# Fitting a nanobody to a blue-light sensor

A protein surface that mixes small hydrophobic side chains with long charged ones poses a double problem: a binder must cover the nonpolar patch closely without burying the neighboring charges unpaired. The target here, a BLUF protein (sensor of blue light using FAD) from Fulvimarina manganoxydans, presents such a surface to a 112-residue nanobody. All structures and binding effects below are computed rather than measured.

Target sequence: MRHICYTSYGKTIDLNVFYSIVDHANRKNAALGIGGEISFHDQSLTQILEGPEEALATLMDAIWRDERHDGIVVISDFSIETTHFRNFGMALVHPLDLARHSIAISAAHRQPRRDAEEARYVRALMRSMPRQGPHGFRHKTGA

Starting nanobody: EVQLVESGGGLVQAGGSLRLSCVASGITLRGNLLAWYRQPPGNERDWVATIDGDKTFYADSVKGRFTVSRDNAKNTLYLQMNSLEPEDTATYYCWDVDDNIWGQGTLVTVSS

This is the structural model for those sequences.
Amino acid sequence: MRHICYTSYGKTIDLNVFYSIVDHANRKNAALGIGGEISFHDQSLTQILEGPEEALATLMDAIWRDERHDGIVVISDFSIETTHFRNFGMALVHPLDLARHSIAISAAHRQPRRDAEEARYVRALMRSMPRQGPHGFRHKTGA
Amino acid sequence: EVQLVESGGGLVQAGGSLRLSCVASGITLRGNLLAWYRQPPGNERDWVATIDGDKTFYADSVKGRFTVSRDNAKNTLYLQMNSLEPEDTATYYCWDVDDNIWGQGTLVTVSS
């Protein structure tokens, strides 16, 4: 199993196009044993993906080639024993919830003894959403 | 009318083999993304295997034991299940992912 979190700039994506992308990805990811979450805010896409190594490698190749976004930044990429998501597919979530989940997963992976600190940090992130929201998820490459 | 119909389920002893079939009518399976899911008693549906063109993908729990295949001439998706274990007991569903159509399921029971 592999865990990936990335962000990108949705250069040709409006909300209707985004919802169509989510619906299609939900079915295709479920068919490949991939679970995860996606958010879209202020042209910034963020996605968590977990699944079999080979399926994720194929999916990431398609993501890198997709011309509807650019400026991909991989935030995290590591091996896991079991997925953190109960359901296969792709869930649309609020950017702060996705950030909280990514931080919690990364913390558990690196240093399990820090779970209480990371949980406190994630709660603080949620309460300060205006400070973390658009700026924290904006695409950095100016493309 | 569009249907997917699974067959080939039944009672089998541990270590045995079964081949499941999923026959499509009213649609063609050629070129479609096709999957097998299973639902163990009292649990959620769980992914088993997928075929996408010439590529196949398997859940870790079945890899090396199960083989998914397609016969376009018969408009049929197959699941060959070898070395069956009691944990493989479930209702097995085929899914045409592109058309978002599920079959009714076929029960597989693996006894010790």

Residues are numbered sequentially along each chain, not by an antibody scheme. One target helix carries Arg27, Lys28, Ala30, Ala31 and Leu32, and a second carries Glu54, Ala55 and Thr58. The nanobody's framework residues Tyr37 and Trp47 hydrogen-bond to the backbone of the first helix, while Trp95, Val97 and Asn100 of CDR3 gather around target Arg27. Each variant is built on the current lead, initially this starting design.

## L33D/F57K

For the L33D/F57K variant, predicted affinity declines sharply. In the lead, binder Leu33 in CDR1 rests against target Lys28 and Ala31, and binder Phe57 in CDR2 covers target Leu32 and Ala55. The variant cannot be placed reliably. Putting charges at two hydrophobic contacts may cost too much packing, although the two effects cannot be separated.

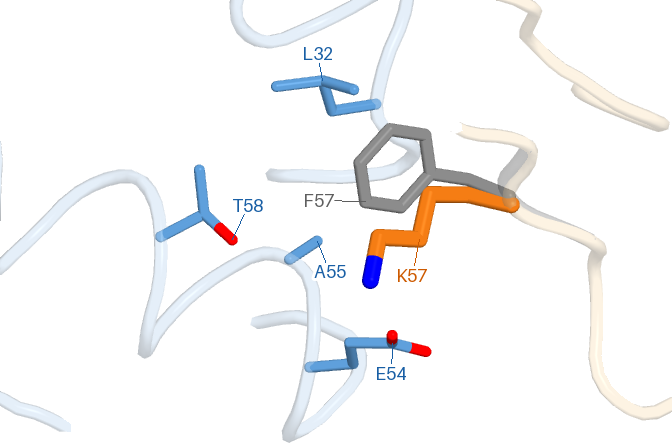
F57K, overlaid on the earlier pose near target Leu32, Glu54, Ala55 and Thr58, with the old side chain gray, the new one orange and target residues blue. Dashes in these pictures mark polar contacts in a single prediction; the text follows the consensus of the predictions, so the two can differ.

## T50S

Binding is next modelled for T50S, which helps. Binder Thr50 in CDR2 both touches target Ala31 and hydrogen-bonds to its backbone. Serine lacks the methyl group and keeps only the hydrogen bond, so that packing appears dispensable, though the contacts do not explain the gain. T50S is carried forward.

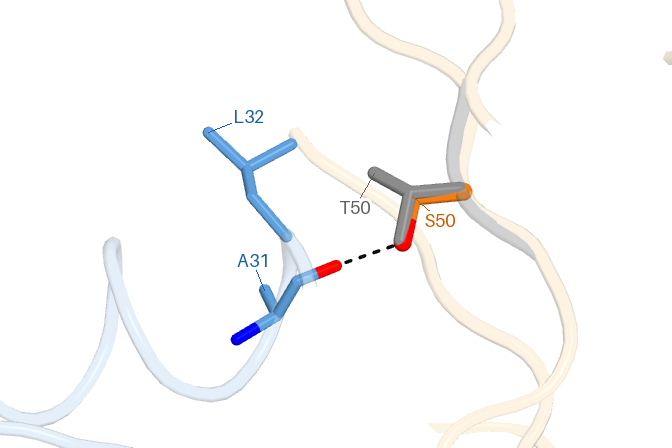
T50S beside target Ala31 and Leu32, with the old binder overlaid on the new pose.

## G31N/S50Y/D98P

Predicted binding by the G31N/S50Y/D98P variant falls far behind that of the current lead. Beforehand, binder Gly31 has no stable contact, Ser50 bonds to the backbone of target Ala31, and binder Asp98 grazes target Arg27. No dependable complex emerges afterward. Removing a glycine and adding a proline both restrict the backbone, and tyrosine adds bulk, but no single cause can be assigned.

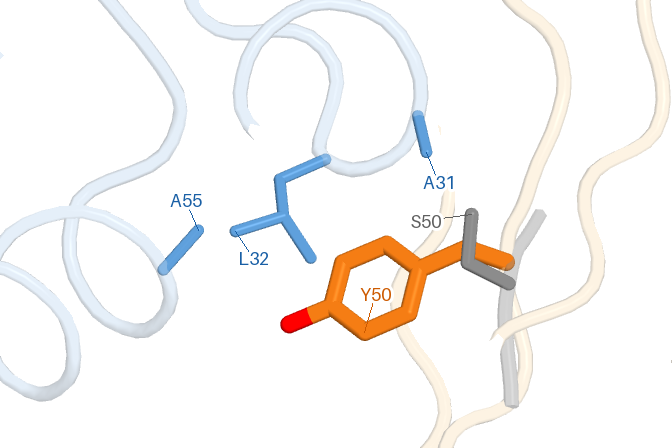
S50Y near target Ala31, Leu32 and Ala55.

## L33D/S50Y/D98P

The substitution set L33D/S50Y/D98P is predicted to outperform the current lead. Binder Asp33 trades leucine's packing for a salt bridge with target Lys28. Binder Tyr50 gives up serine's backbone bond, hydrogen-bonds to that same lysine and lies against target Ala31 and Leu32. In CDR3, Pro98 makes a backbone hydrogen bond to target Arg27, and binder Val97 regains one that it has in the starting design.

All three substitutions are carried forward, although each has already appeared in a losing variant. The preceding variant differs only at binder positions 31 and 33, suggesting either that Asn31 is harmful or that the other changes need Asp33. Likewise, the first loss may reflect Lys57, or an Asp33 that lacks its present partners.

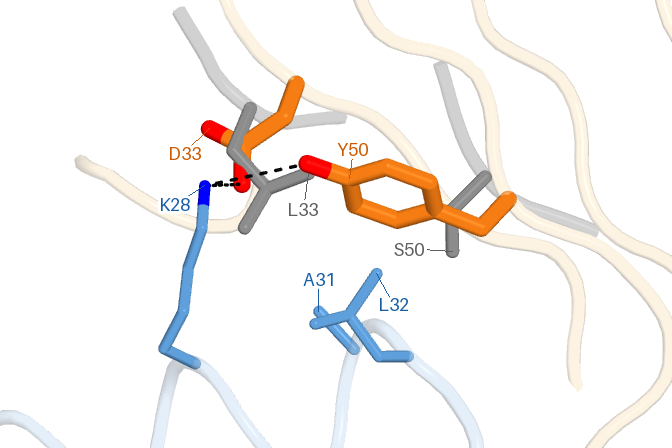
S50Y and L33D with target Lys28, Ala31 and Leu32.

## Y50W/F57R

Introducing Y50W/F57R greatly weakens predicted binding, leaving no trustworthy pose. Tryptophan is larger than binder Tyr50 and lacks the hydroxyl suited to target Lys28. Binder Phe57 lies against target Leu32, Glu54 and Ala55 in the lead. An arginine there could in principle pair with the glutamate, but it is probably a poor cover for the nonpolar neighbors.

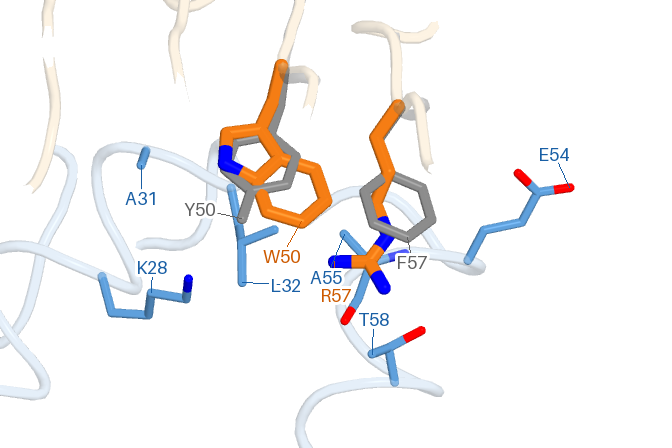
F57R and Y50W overlaid on the earlier pose, near target Lys28, Leu32, Glu54 and Ala55.

## D33Y/Y58F

For the D33Y/Y58F variant, computed affinity drops steeply, and the binding geometry becomes uncertain. Tyrosine at binder position 33 cannot form the salt bridge with target Lys28. Because binder Tyr58 has no persistent target contact, the lost charge pair is the likelier cause, though an indirect effect of Y58F remains possible.

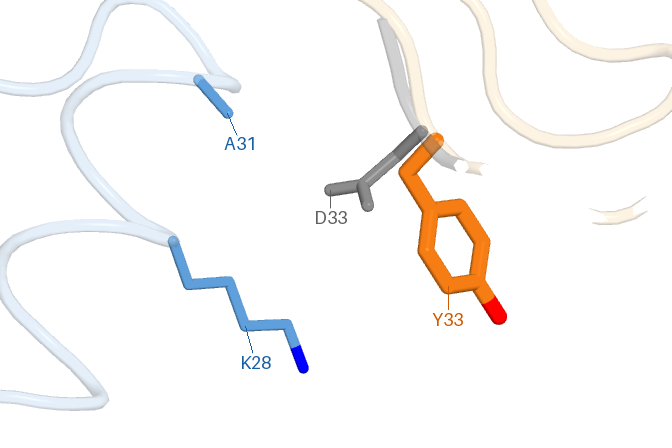
D33Y beside target Lys28 and Ala31.

## D33K/V97F

Binding is modelled for D33K/V97F, which hurts it severely. D33K puts a positive charge where the lead pairs with target Lys28, inviting repulsion. V97F puts a large ring where a compact valine fits against target Arg27 and Ala31, inviting crowding. Without a reliable complex, both explanations remain inferences.

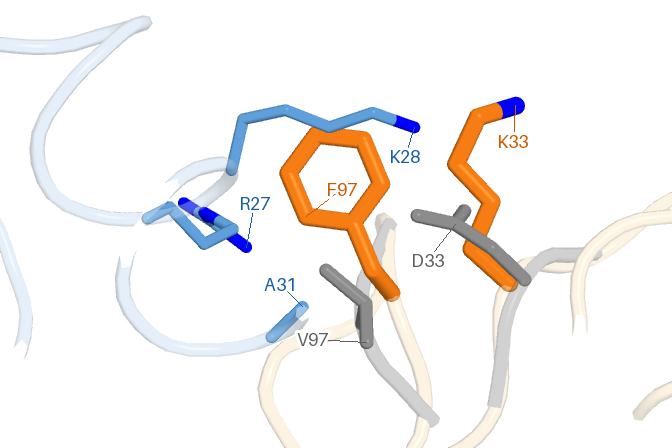
V97F and D33K overlaid on the earlier pose, with target Arg27, Lys28 and Ala31.

## D33N/V97S

Predicted binding by the D33N/V97S variant trails that of the current lead by a wide margin, and no convincing pose is found. Asparagine keeps the shape of binder Asp33 but loses the charge that attracts target Lys28. Serine could still offer the backbone bond of binder Val97, but has less nonpolar surface for target Arg27 and Ala31. Roughly preserving size appears insufficient at one or both positions.

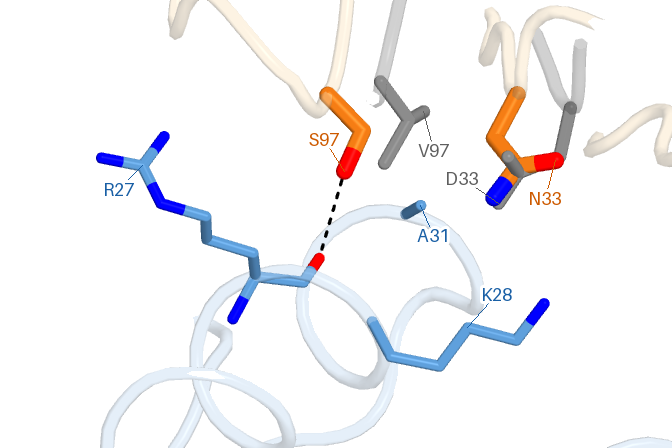
V97S and D33N near target Arg27, Lys28 and Ala31.

## D33I/Y50T

The pair D33I/Y50T is predicted to underperform the current lead heavily. Binder Ile33 only brushes target Ala31, while binder Thr50 resumes its original packing and backbone bond with that alanine. Neither position now engages target Lys28, which plausibly explains much of the decline. A salt bridge between binder Lys63 and target Glu54 also disappears.

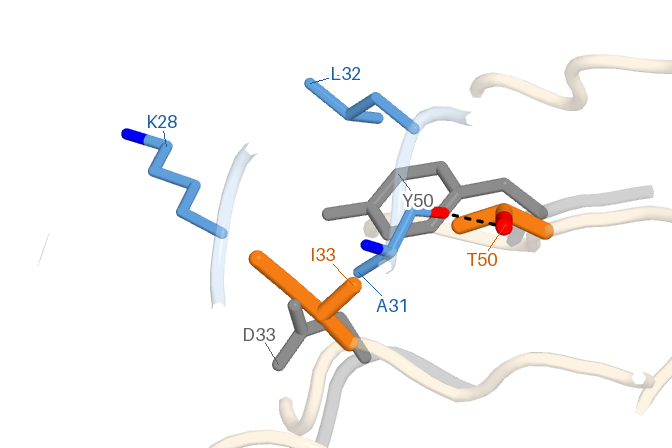
Y50T and D33I with target Lys28, Ala31 and Leu32.

## R30S/D52G

Introducing R30S/D52G strengthens predicted binding. Binder position 30 makes no lasting contact as either arginine or serine, and glycine removes the marginal contact of binder Asp52 with target Lys28. Direct contacts therefore do not explain the gain, which might arise from altered loop conformation. Both substitutions join the lead.

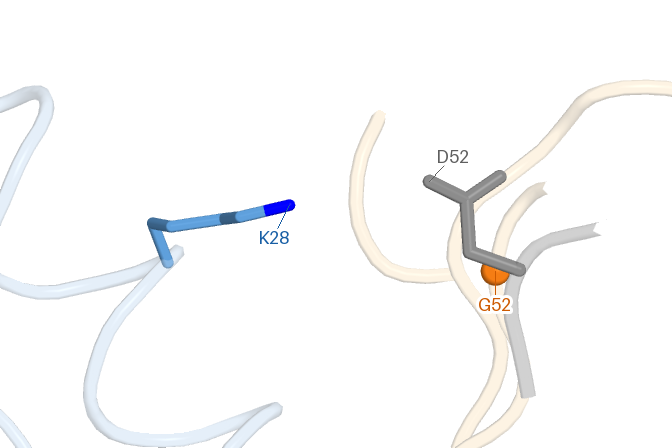
D52G near target Lys28.

## D99N/I101T

For the D99N/I101T variant, predicted affinity holds about steady. Binder Asp99 only skims target Arg27, and neither binder Ile101 nor the two replacements engage the target consistently. These side chains appear peripheral, which would explain their tolerance. The lead is unchanged.

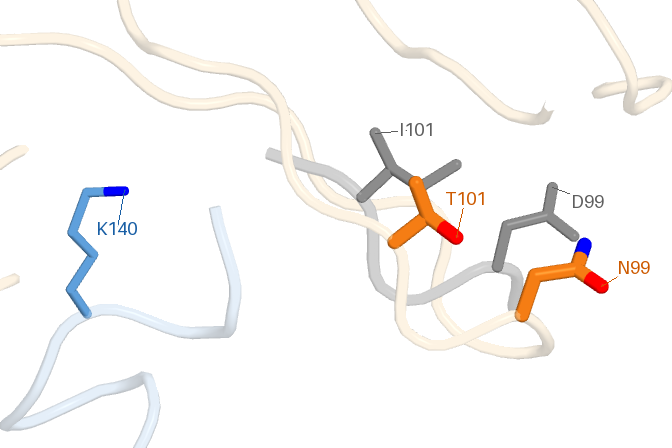
D99N and I101T with target Lys140.

## V97D/N100W

Binding is computed for V97D/N100W, which impairs it greatly. In the lead, binder Val97 and Asn100 both lie against target Arg27, whereas the variant has no well-defined placement. Aspartate might seem a natural partner for arginine, but position 97 also faces target Ala31, where burying a charge would be costly. Tryptophan may add crowding.

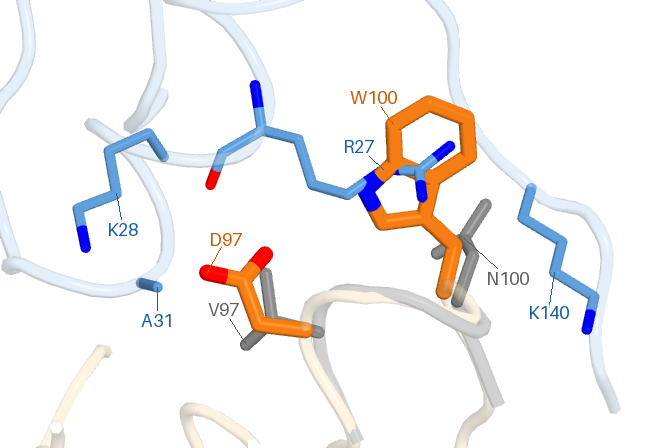
V97D and N100W overlaid on the earlier pose, near target Arg27, Lys28, Ala31 and Lys140.

## Y50A/F57W/V97D

Modelled binding by the Y50A/F57W/V97D variant falls far short of the current lead, with no credible pose. Alanine removes the ring and hydroxyl through which binder Tyr50 meets target Lys28, Ala31 and Leu32. Tryptophan enlarges the side chain facing the second helix, and aspartate again replaces binder Val97. Any of these could contribute.

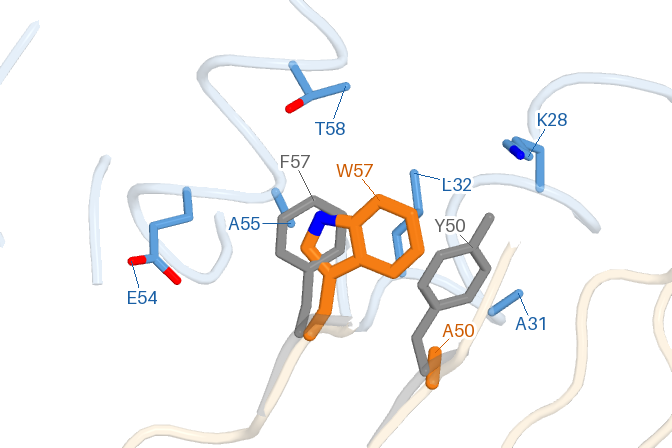
F57W and Y50A overlaid on the earlier pose, near target Lys28, Ala31, Leu32 and Ala55.

## N100P

The single substitution N100P is predicted to underperform the current lead. Proline loses the contact of binder Asn100 with target Arg27. Elsewhere, binder Asp33 gains packing against target Lys28, and target Ala31 gains contact with binder Ala35 but loses it with binder Val97. This pattern suggests a shift in seating that fails to compensate for the lost CDR3 contacts.

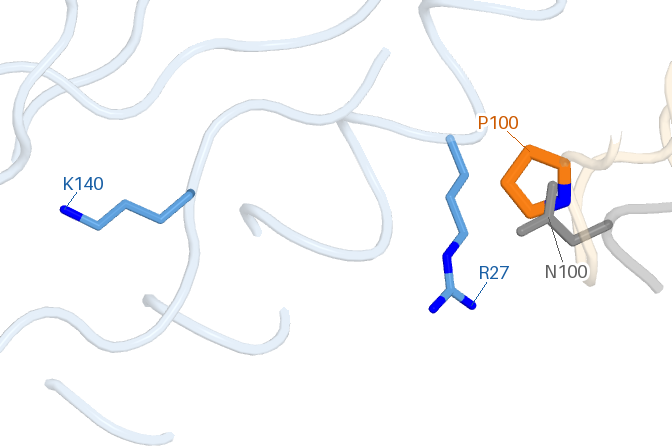
N100P with target Arg27 and Lys140.

## Y50T/V97M/I101P

Introducing Y50T/V97M/I101P drastically weakens computed binding and leaves the pose unresolved. Threonine is probably too short to replace the bond from binder Tyr50 to target Lys28. Methionine preserves the hydrophobicity of binder Val97 but changes its shape, and proline may distort the end of CDR3.

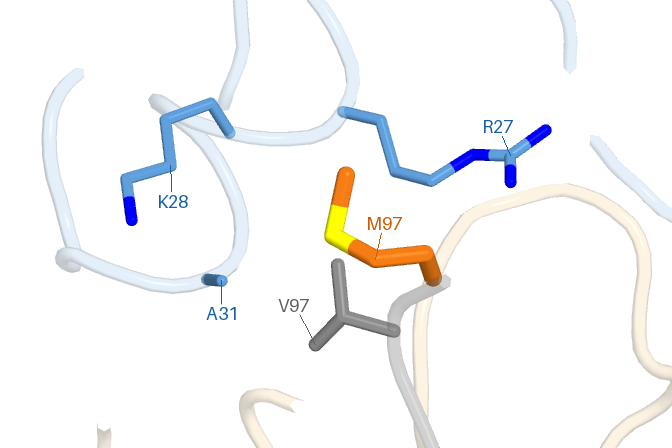
V97M overlaid on the earlier pose, beside target Arg27, Lys28 and Ala31.

## A35V/V97F/I101Y

For the A35V/V97F/I101Y variant, predicted affinity falls sharply. All three side chains grow. Binder Ala35 lightly touches target Ala31 in the lead, and binder Val97 sits against the same alanine, so enlarging them may hold the helix away. Binder Ile101 has no regular contact to lose. The variant gives no reliable structure in which to check this reading.

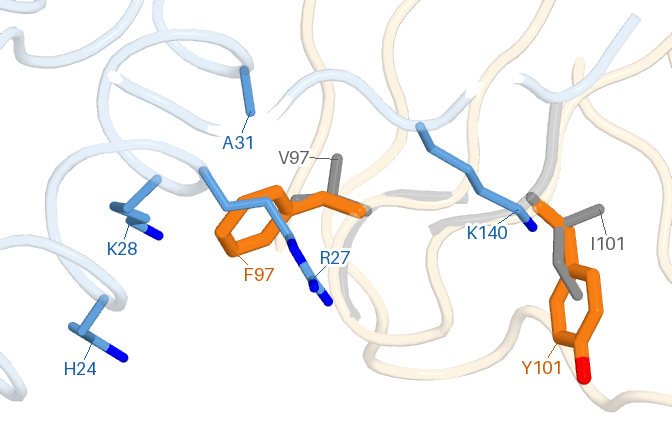
V97F and I101Y with target His24, Arg27, Lys28, Ala31 and Lys140.

## The final design and what the target favors

The best design is the lead obtained with R30S/D52G. It carries R30S/L33D/T50Y/D52G/D98P relative to the starting nanobody and is predicted to bind far better.

Final sequence: EVQLVESGGGLVQAGGSLRLSCVASGITLSGNDLAWYRQPPGNERDWVAYIGGDKTFYADSVKGRFTVSRDNAKNTLYLQMNSLEPEDTATYYCWDVPDNIWGQGTLVTVSS

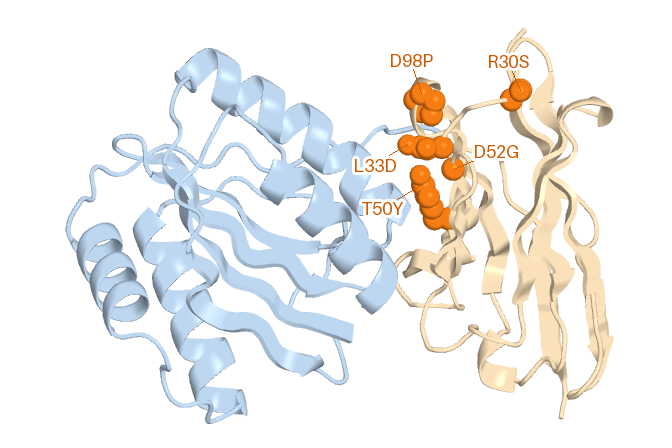
The final complex, with the target pale blue, the binder pale orange and side chains that differ from the start as orange spheres.

The predictions favor a binder that gives the target's two basic residues different kinds of partner. Target Lys28 is served by side chains: a carboxylate at binder position 33 and a tyrosine at 50, whose ring also covers target Ala31 and Leu32. Target Arg27 is served by backbone hydrogen bonds from binder Val97 and Pro98, with packing from Trp95, Val97 and Asn100.

Aromatic residues cover much of the remaining surface. Binder Phe57 spans target Leu32, Glu54 and Ala55. Binder Tyr37 and Trp47, which are never varied, bond to the helix backbone and touch target Phe88.

The predictions disfavor variants that remove the lead's charge at binder position 33, replace its Tyr50 or Phe57, put proline at 100, or exchange Val97 for something larger, polar or charged. Apart from N100P, these warnings rest on combined substitutions, so they apply most securely to the combinations examined. Overall, the modelled site favors close nonpolar packing over its alanines and leucine, with hydrogen-bond acceptors placed to meet its lysine and arginine.